A serine at the start of a helix, just after an aspartate, marks the site studied here on an anti-sigma factor antagonist from a Thermoleophilaceae bacterium. The binder is a nanobody. All structures and binding outcomes come from computation, and none has been measured.

Target: MKLFSVEIAQRDGGIDVALSGEIDLSTIEELQERLKTPLEDDPGLIVLDLREVSFLDSSGLRLILRLNKRQEEGGGRLVLVRGGRRVARVLEVTGTDRQLEQVDDPAEIAAP

Starting nanobody: EVQLVESGGGLVQAGGSLRLSCVASGITVADDSLAWYRQPPGNERDWVATIEGGKLSYADSVKGRFTVSRDNAKNTLYLQMNSLEPEDTATYYCWDDDSLIWGQGTLVTVSS

The two are predicted to dock like this:
């Protein structure tokens, strides 16, 4: 059983956001609230770690796409650490995998 | 086999109303997280709304004008669209977050 959680940590030039559990209508408000303050600081890089995400619905996918657009418009980056098969399938079937920068290992993400 | 079949699209004058239907088979509409998307001509698919259990979420551009509902006895998801604007012109798709299946789409054209 994976409980929903959000862990946010500082990194040079940005933030790391590690998500666990189900990202859906029952959890999306809490996720948005936890991101509010870190996003007000306009981080240049956001690393969104999906490795522990077990379910991602359309509301969660929309949040990810909005973050990506925000970062692109601000001259920054959003990088996803790839989730498991279920999450990867969501991105593939919706065609959004082509719009999002993804890595397998967060250590691959260069410091600014 | 999961199938989603949209209907109800057509030509409508600005300010008008239209109701779309999505008849499902292979899933139970009451149990799944379901969404409406739309794809304006020449653009990417945009999220419109998600329904799961008793919870609903809408894109800002449609709040107050569009309403999602469902009829569990008919295994059907609805999108009621009021106060239509030319910018609402798109192919509308039903999406099931649980099975990751799209419908075929139904075209809505809003004339000015």
């Amino acid at each position: 059983m994976k409980l929903f959680s959000v862990e946010i940590a500082q990194r040079d030039g940005g933030i790391d956001v590690a998500l666990s559990g189900e990202i859906d209508l029952s959890t999306i408000e809490e996720l948005q609230e936890r991101l509010k303050t870190p996003l007000e600081d306009d981080p240049g890089l956001i690393v969104l770690d999906l490795r522990e995400v077990s379910f991602l619905d359309s509301s969660g996918l929309r949040l990810i796409l909005r973050l990506n657009k925000r970062q692109e418009e601000g001259g920054g980056r959003l990088v996803l650490v790839r989730g498991g098969r279920r999450v990867a399938r969501v991105l593939e079937v919706t065609g959004t995998d082509r719009q999002l920068e993804q890595v397998d290992d967060p250590a691959e993400i260069a410091a600014p | 086999e999961v199938q989603l079949v949209e209907s109800g699209g057509g030509l409508v004058q600005a300010g008008g109303s239209l109701r779309l239907s999505c008849v499902a088979s292979g899933i139970t509409v009451a149990d799944d997280s379901l969404a409406w998307y739309r794809q304006p001509p020449g653009n990417e698919r945009d999220w419109v709304a998600t329904i799961e259990g008793g919870k609903l979420s809408y894109a800002d551009s449609v709040k107050g004008r569009f309403t999602v509902s469902r009829d569990n006895a008919k295994n059907t998801l609805y999108l009621q669209m009021n106060s239509l604007e030319p910018e609402d012109t798109a192919t509308y798709y039903c999406w099931d977050d649980d099975s990751l299946i799209w419908g075929q789409g139904t075209l809505v054209t809003v004339s000015s």

Numbering is sequential along each chain, not by an antibody scheme. Each variant mutates the template, the best nanobody so far.

## Variant 1

Q: What does D97→K do in CDR3?

A: It brings a large predicted loss. Although close to the like-charged target D57, the aspartate hydrogen-bonds to the side chain and backbone of target S58, and its own backbone bonds to target R86. Lysine yields no reliable placement, perhaps because it cannot accept the bonds from S58.

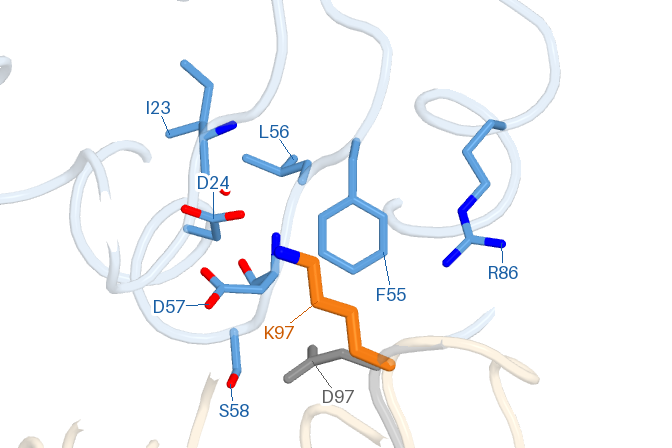
D97→K overlaid on the template pose near target D57, S58 and R86, with the old side chain gray, the new orange and the target blue. Each close-up shows one of several predicted models, with close polar atoms joined by dashes; a bond that most other predictions lack is treated as absent in the text.

## Variant 2

Q: How does D98→N fare next door?

A: Predicted affinity is higher, and this becomes the template. Both residues lie against target F55 and bond through their backbone to target R86. The unchanged contacts leave the gain unexplained, though a neutral amide may sit more easily beside an aromatic ring.

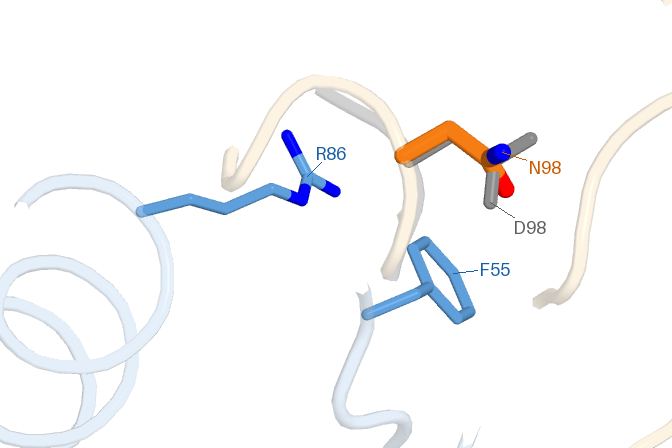
D98→N with target F55 and R86.

## Variant 3

Q: What comes of S57→R in CDR2?

A: A predicted gain, which joins N98 in the template. Serine only grazes target L25. Arginine rests against target L25 and I28 and hydrogen-bonds to Q32, so its longer reach probably helps.

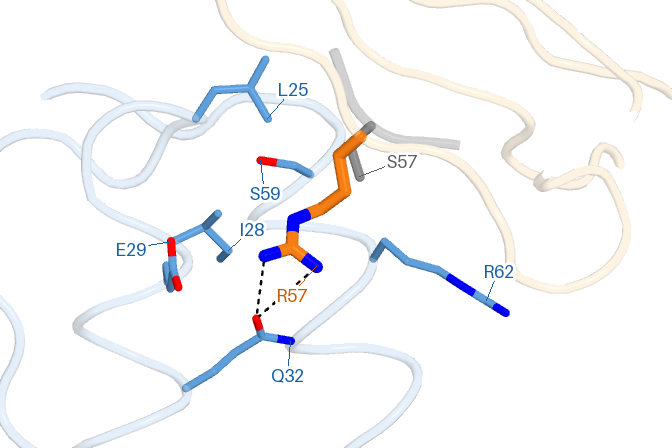
S57→R with target L25, I28 and Q32.

## Variant 4

Q: How does N98→L change the picture?

A: It is predicted to be severely damaging. Leucine might seem a natural partner for target F55, but the complex is no longer modelled with confidence. This CDR3 position may need a polar side chain to shape the loop.

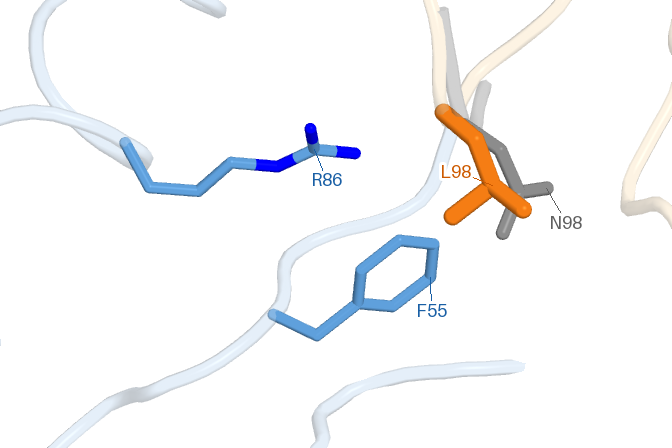
N98→L overlaid on the template pose, with target F55 and R86.

## Variant 5

Q: What happens with D97→A?

A: Predicted affinity is far lower, and the docking becomes uncertain. Alanine removes the charge beside target D57 but also the oxygens that bond to target S58. Those bonds appear to outweigh any repulsion.

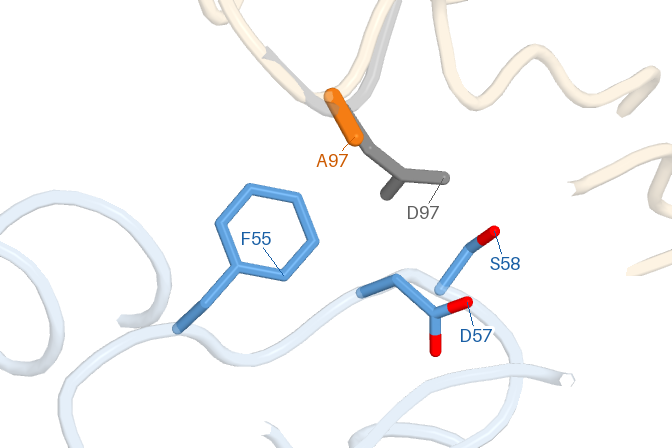
D97→A overlaid on the template pose, with target F55, D57 and S58.

## Variant 6

Q: And D97→S?

A: This variant is far inferior by the score, with no dependable pose. Serine can form hydrogen bonds, but its short hydroxyl side chain probably cannot reproduce the carboxylate's hold on target S58.

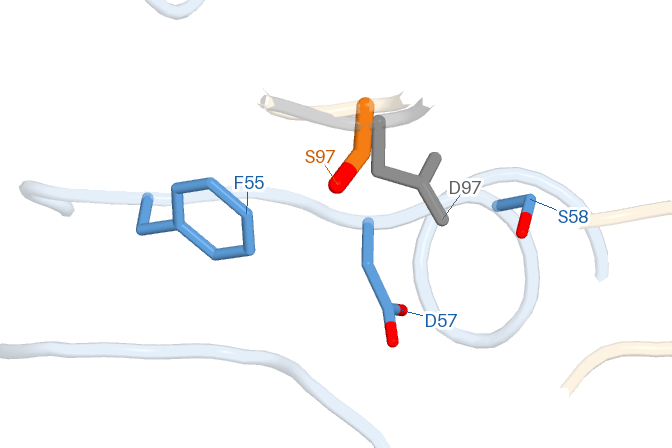
D97→S overlaid on the template pose, with target F55, D57 and S58.

## Variant 7

Q: What is the effect of E52→K in CDR2?

A: It is predicted to be tolerated, with little change, and the template stays. Glutamate touches target L25 and lies near the acidic D24 and D57. Lysine forms a salt bridge with D24 but gives up L25, and the two effects may cancel.

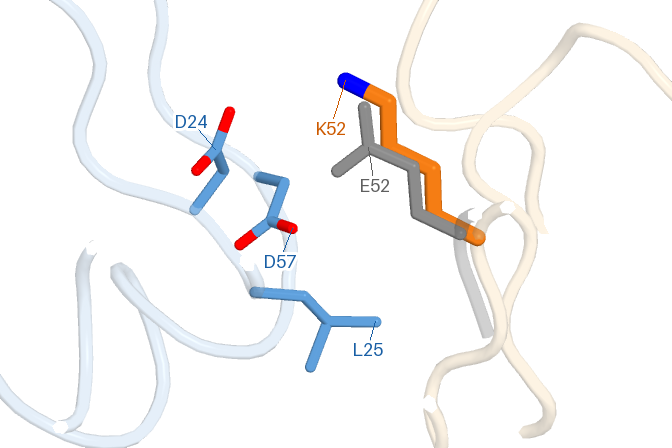
E52→K with target D24, L25 and D57.

## Variant 8

Q: Where does N98→P lead?

A: To a large predicted loss, with no trustworthy binding mode to replace the contacts with target F55 and R86. Proline restricts the backbone and could distort CDR3. Since leucine also fares badly, losing the polar side chain may be reason enough.

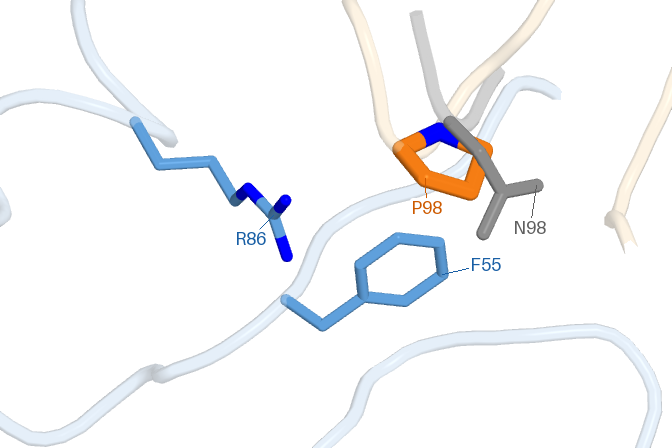
N98→P with target F55 and R86.

## Variant 9

Q: How does A35→L play out in CDR1?

A: Predicted affinity falls sharply. Alanine just brushes target S58, whereas with leucine the nanobody cannot be placed reliably. The light contact probably reflects a tight space rather than a cavity to fill.

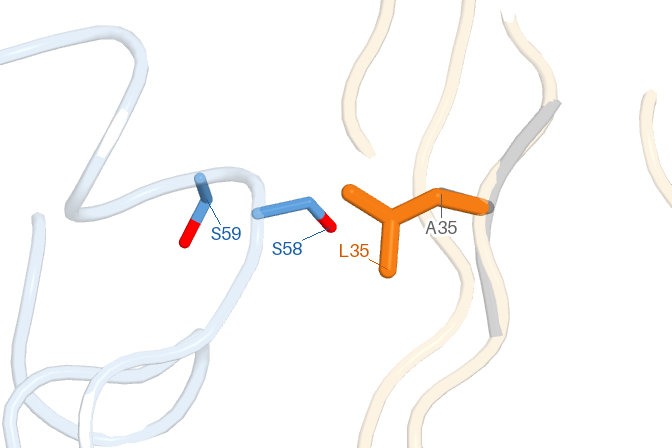
A35→L overlaid on the template pose, with target S58 and S59.

## Variant 10

Q: What about E52→H?

A: It is predicted to be advantageous, and H52 enters the template. Histidine keeps a faint contact with target L25 and removes the negative charge near target D24 and D57. Less repulsion may help, but lysine removes that charge without a gain, so the explanation is incomplete.

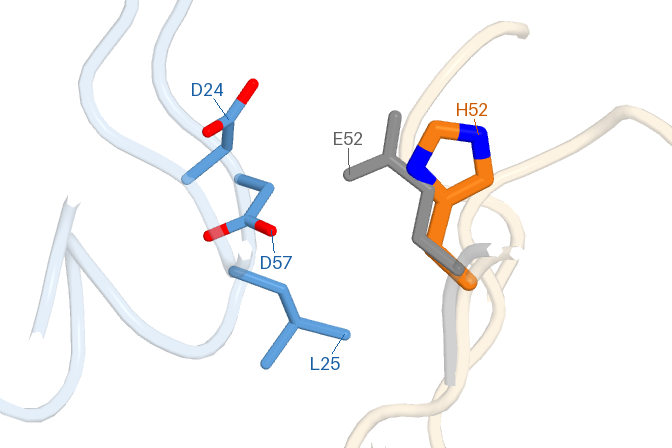
E52→H with target D24, L25 and D57.

## Variant 11

Q: What follows from W95→E in CDR3?

A: A steep predicted loss. Tryptophan covers target V93 and T94, and with glutamate the pose is in doubt. A smaller, charged side chain is probably a poor match for this largely nonpolar patch of helix.

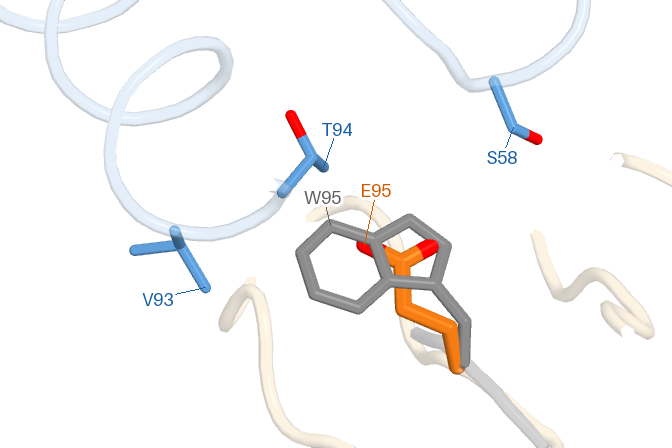
W95→E overlaid on the template pose, with target S58, V93 and T94.

## Variant 12

Q: How does T50→N compare in CDR2?

A: It is much inferior by the score. Threonine touches target L25 and hydrogen-bonds to S58. Asparagine touches both but bonds to target D57 instead, while nanobody Y37 gains a bond to S58. These contacts do not readily explain the drop, though threonine's particular bond may matter.

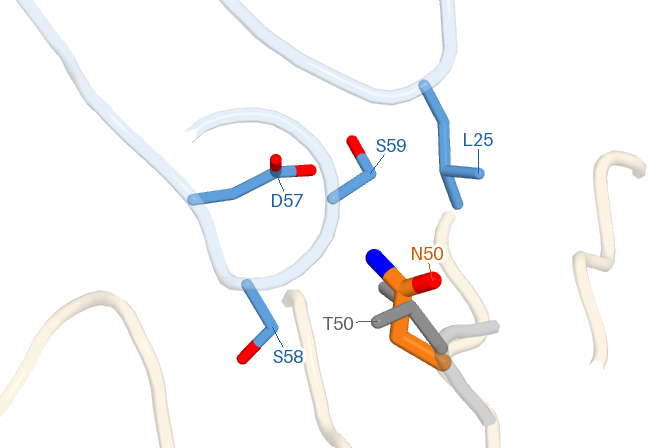
T50→N with target L25, D57 and S58.

## Variant 13

Q: What does S33→D do in CDR1?

A: The prediction is that it is highly damaging. Serine lightly touches target D57, and aspartate leaves the complex without a credible pose. Placing another acid beside D57 plausibly causes repulsion.

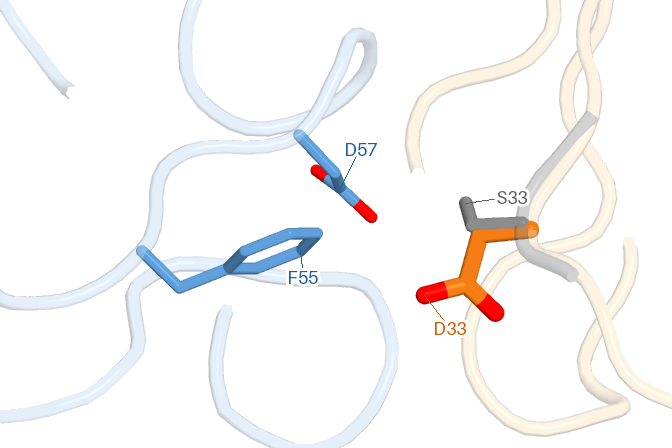
S33→D overlaid on the template pose, with target F55 and D57.

## Variant 14

Q: How does D97→F fare?

A: Predicted affinity is much lower, and the placement is unreliable. The bulky ring cannot replace the hydrogen bonds to target S58. Basic, small, polar and aromatic replacements all fare badly, suggesting a specific need for the carboxylate.

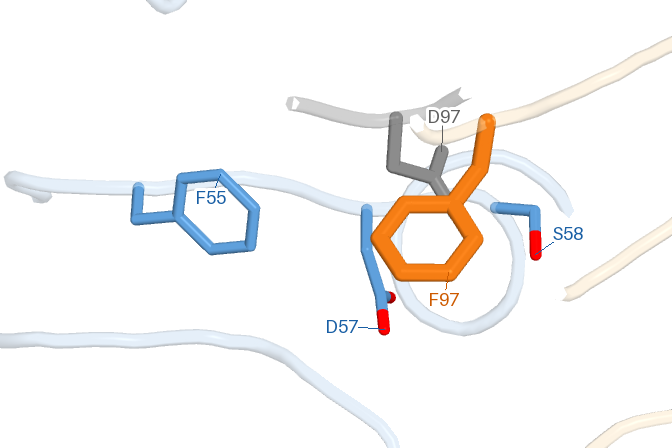
D97→F with target F55, D57 and S58.

## Variant 15

Q: What results from A35→Y?

A: A large predicted loss, with no convincing docked arrangement. Like leucine, tyrosine is much bigger than alanine and probably crowds the approach to target S58.

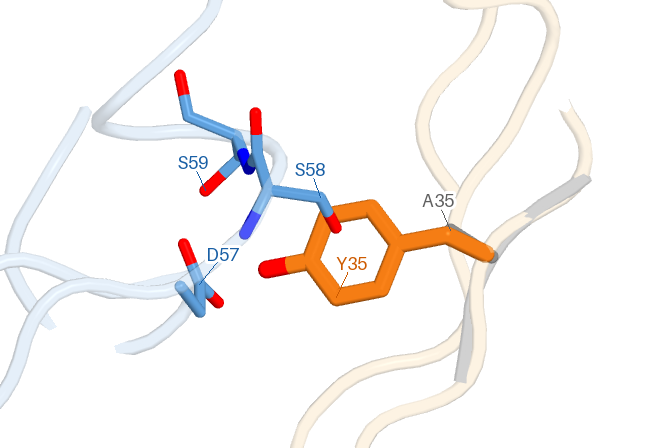
A35→Y overlaid on the template pose, with target D57, S58 and S59.

## Variant 16

Q: What is the outcome of S33→A?

A: The variant is far inferior by the score. Alanine skims target F55 as well as D57, and nanobody H52 settles against target L25. However, nanobody K55 loses target S26, and nanobody R57 loses target I28. The serine hydroxyl may help position the loops, since its removal alters contacts over in CDR2.

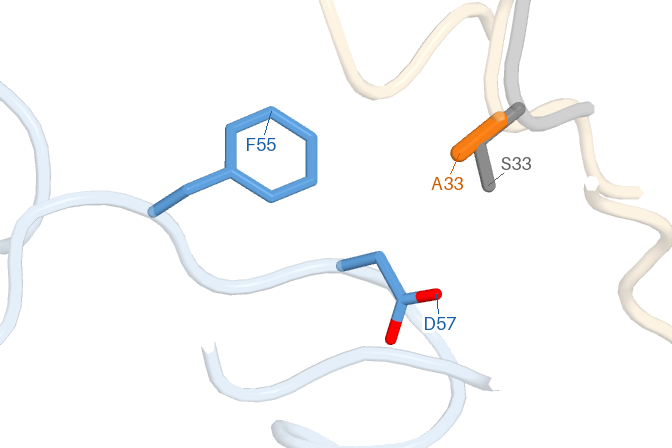
S33→A with target F55 and D57.

## Variant 17

Q: What does R57→L do in CDR2?

A: Predicted affinity is essentially unchanged, and the template keeps arginine. Leucine holds on to target L25 but loses I28 and the hydrogen bond to Q32. That bond therefore seems dispensable, perhaps because leucine pairs well with the nonpolar L25.

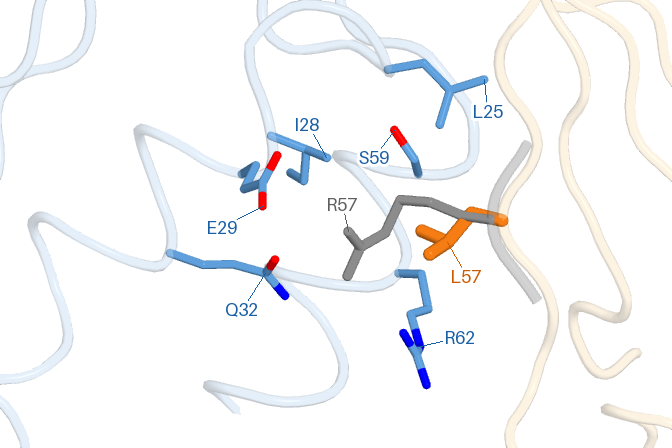
R57→L with target L25, I28 and Q32.

## Variant 18

Q: And R57→K?

A: It gives a large predicted loss. Lysine retains only target L25, just as leucine does, so contacts alone cannot explain the difference. It may offer neither arginine's reach nor leucine's hydrophobic fit.

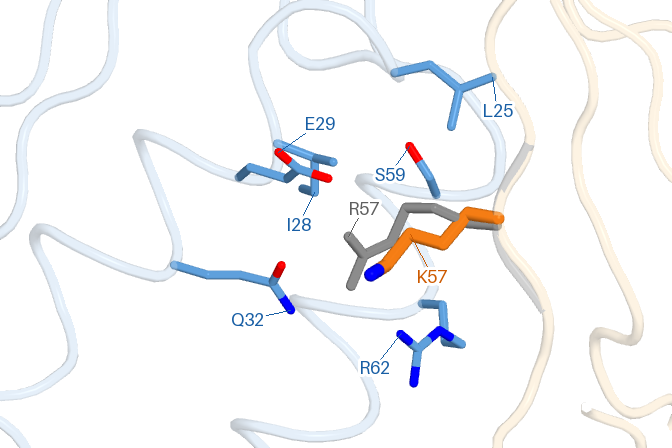
R57→K with target L25, I28 and Q32.

## What the target wants

The best design carries D98→N, S57→R and E52→H. Its predicted affinity is far higher than at the start, and its interface is modelled with confidence.

Final nanobody: EVQLVESGGGLVQAGGSLRLSCVASGITVADDSLAWYRQPPGNERDWVATIHGGKLRYADSVKGRFTVSRDNAKNTLYLQMNSLEPEDTATYYCWDDNSLIWGQGTLVTVSS

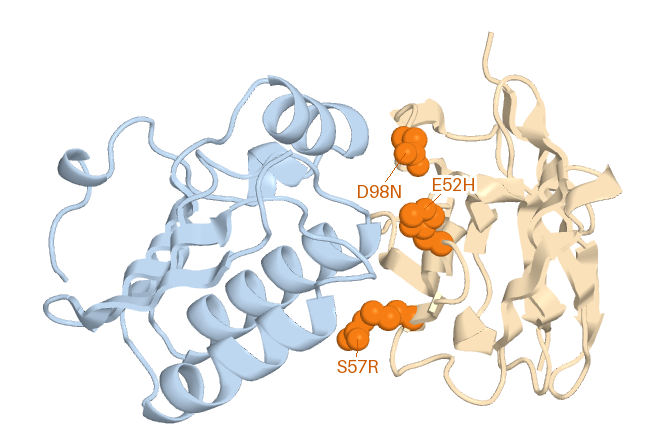
The final complex, with the target pale blue, the nanobody pale orange and the mutated side chains as orange spheres.

The predictions favor a close polar fit around target S58, with nanobody D97 and T50 supplying hydrogen bonds, a small alanine at 35 and serine at 33. They favor tryptophan at nanobody 95 over target V93 and T94, and asparagine at 98 beside target F55. Near target L25, histidine does best at nanobody 52, and either arginine or leucine suits 57.

Other nanobody contacts were never mutated, so their importance is untested: Y37 with target S58, W47 with R62, K55 with L25 and S26, L100 with R86, R89 and V90, and W102 with V93 and T94.

In the nanobody, the predictions argue against replacing D97, T50 or S33, and against bulk at 35, an acid at 95, leucine or proline at 98, and lysine at 57.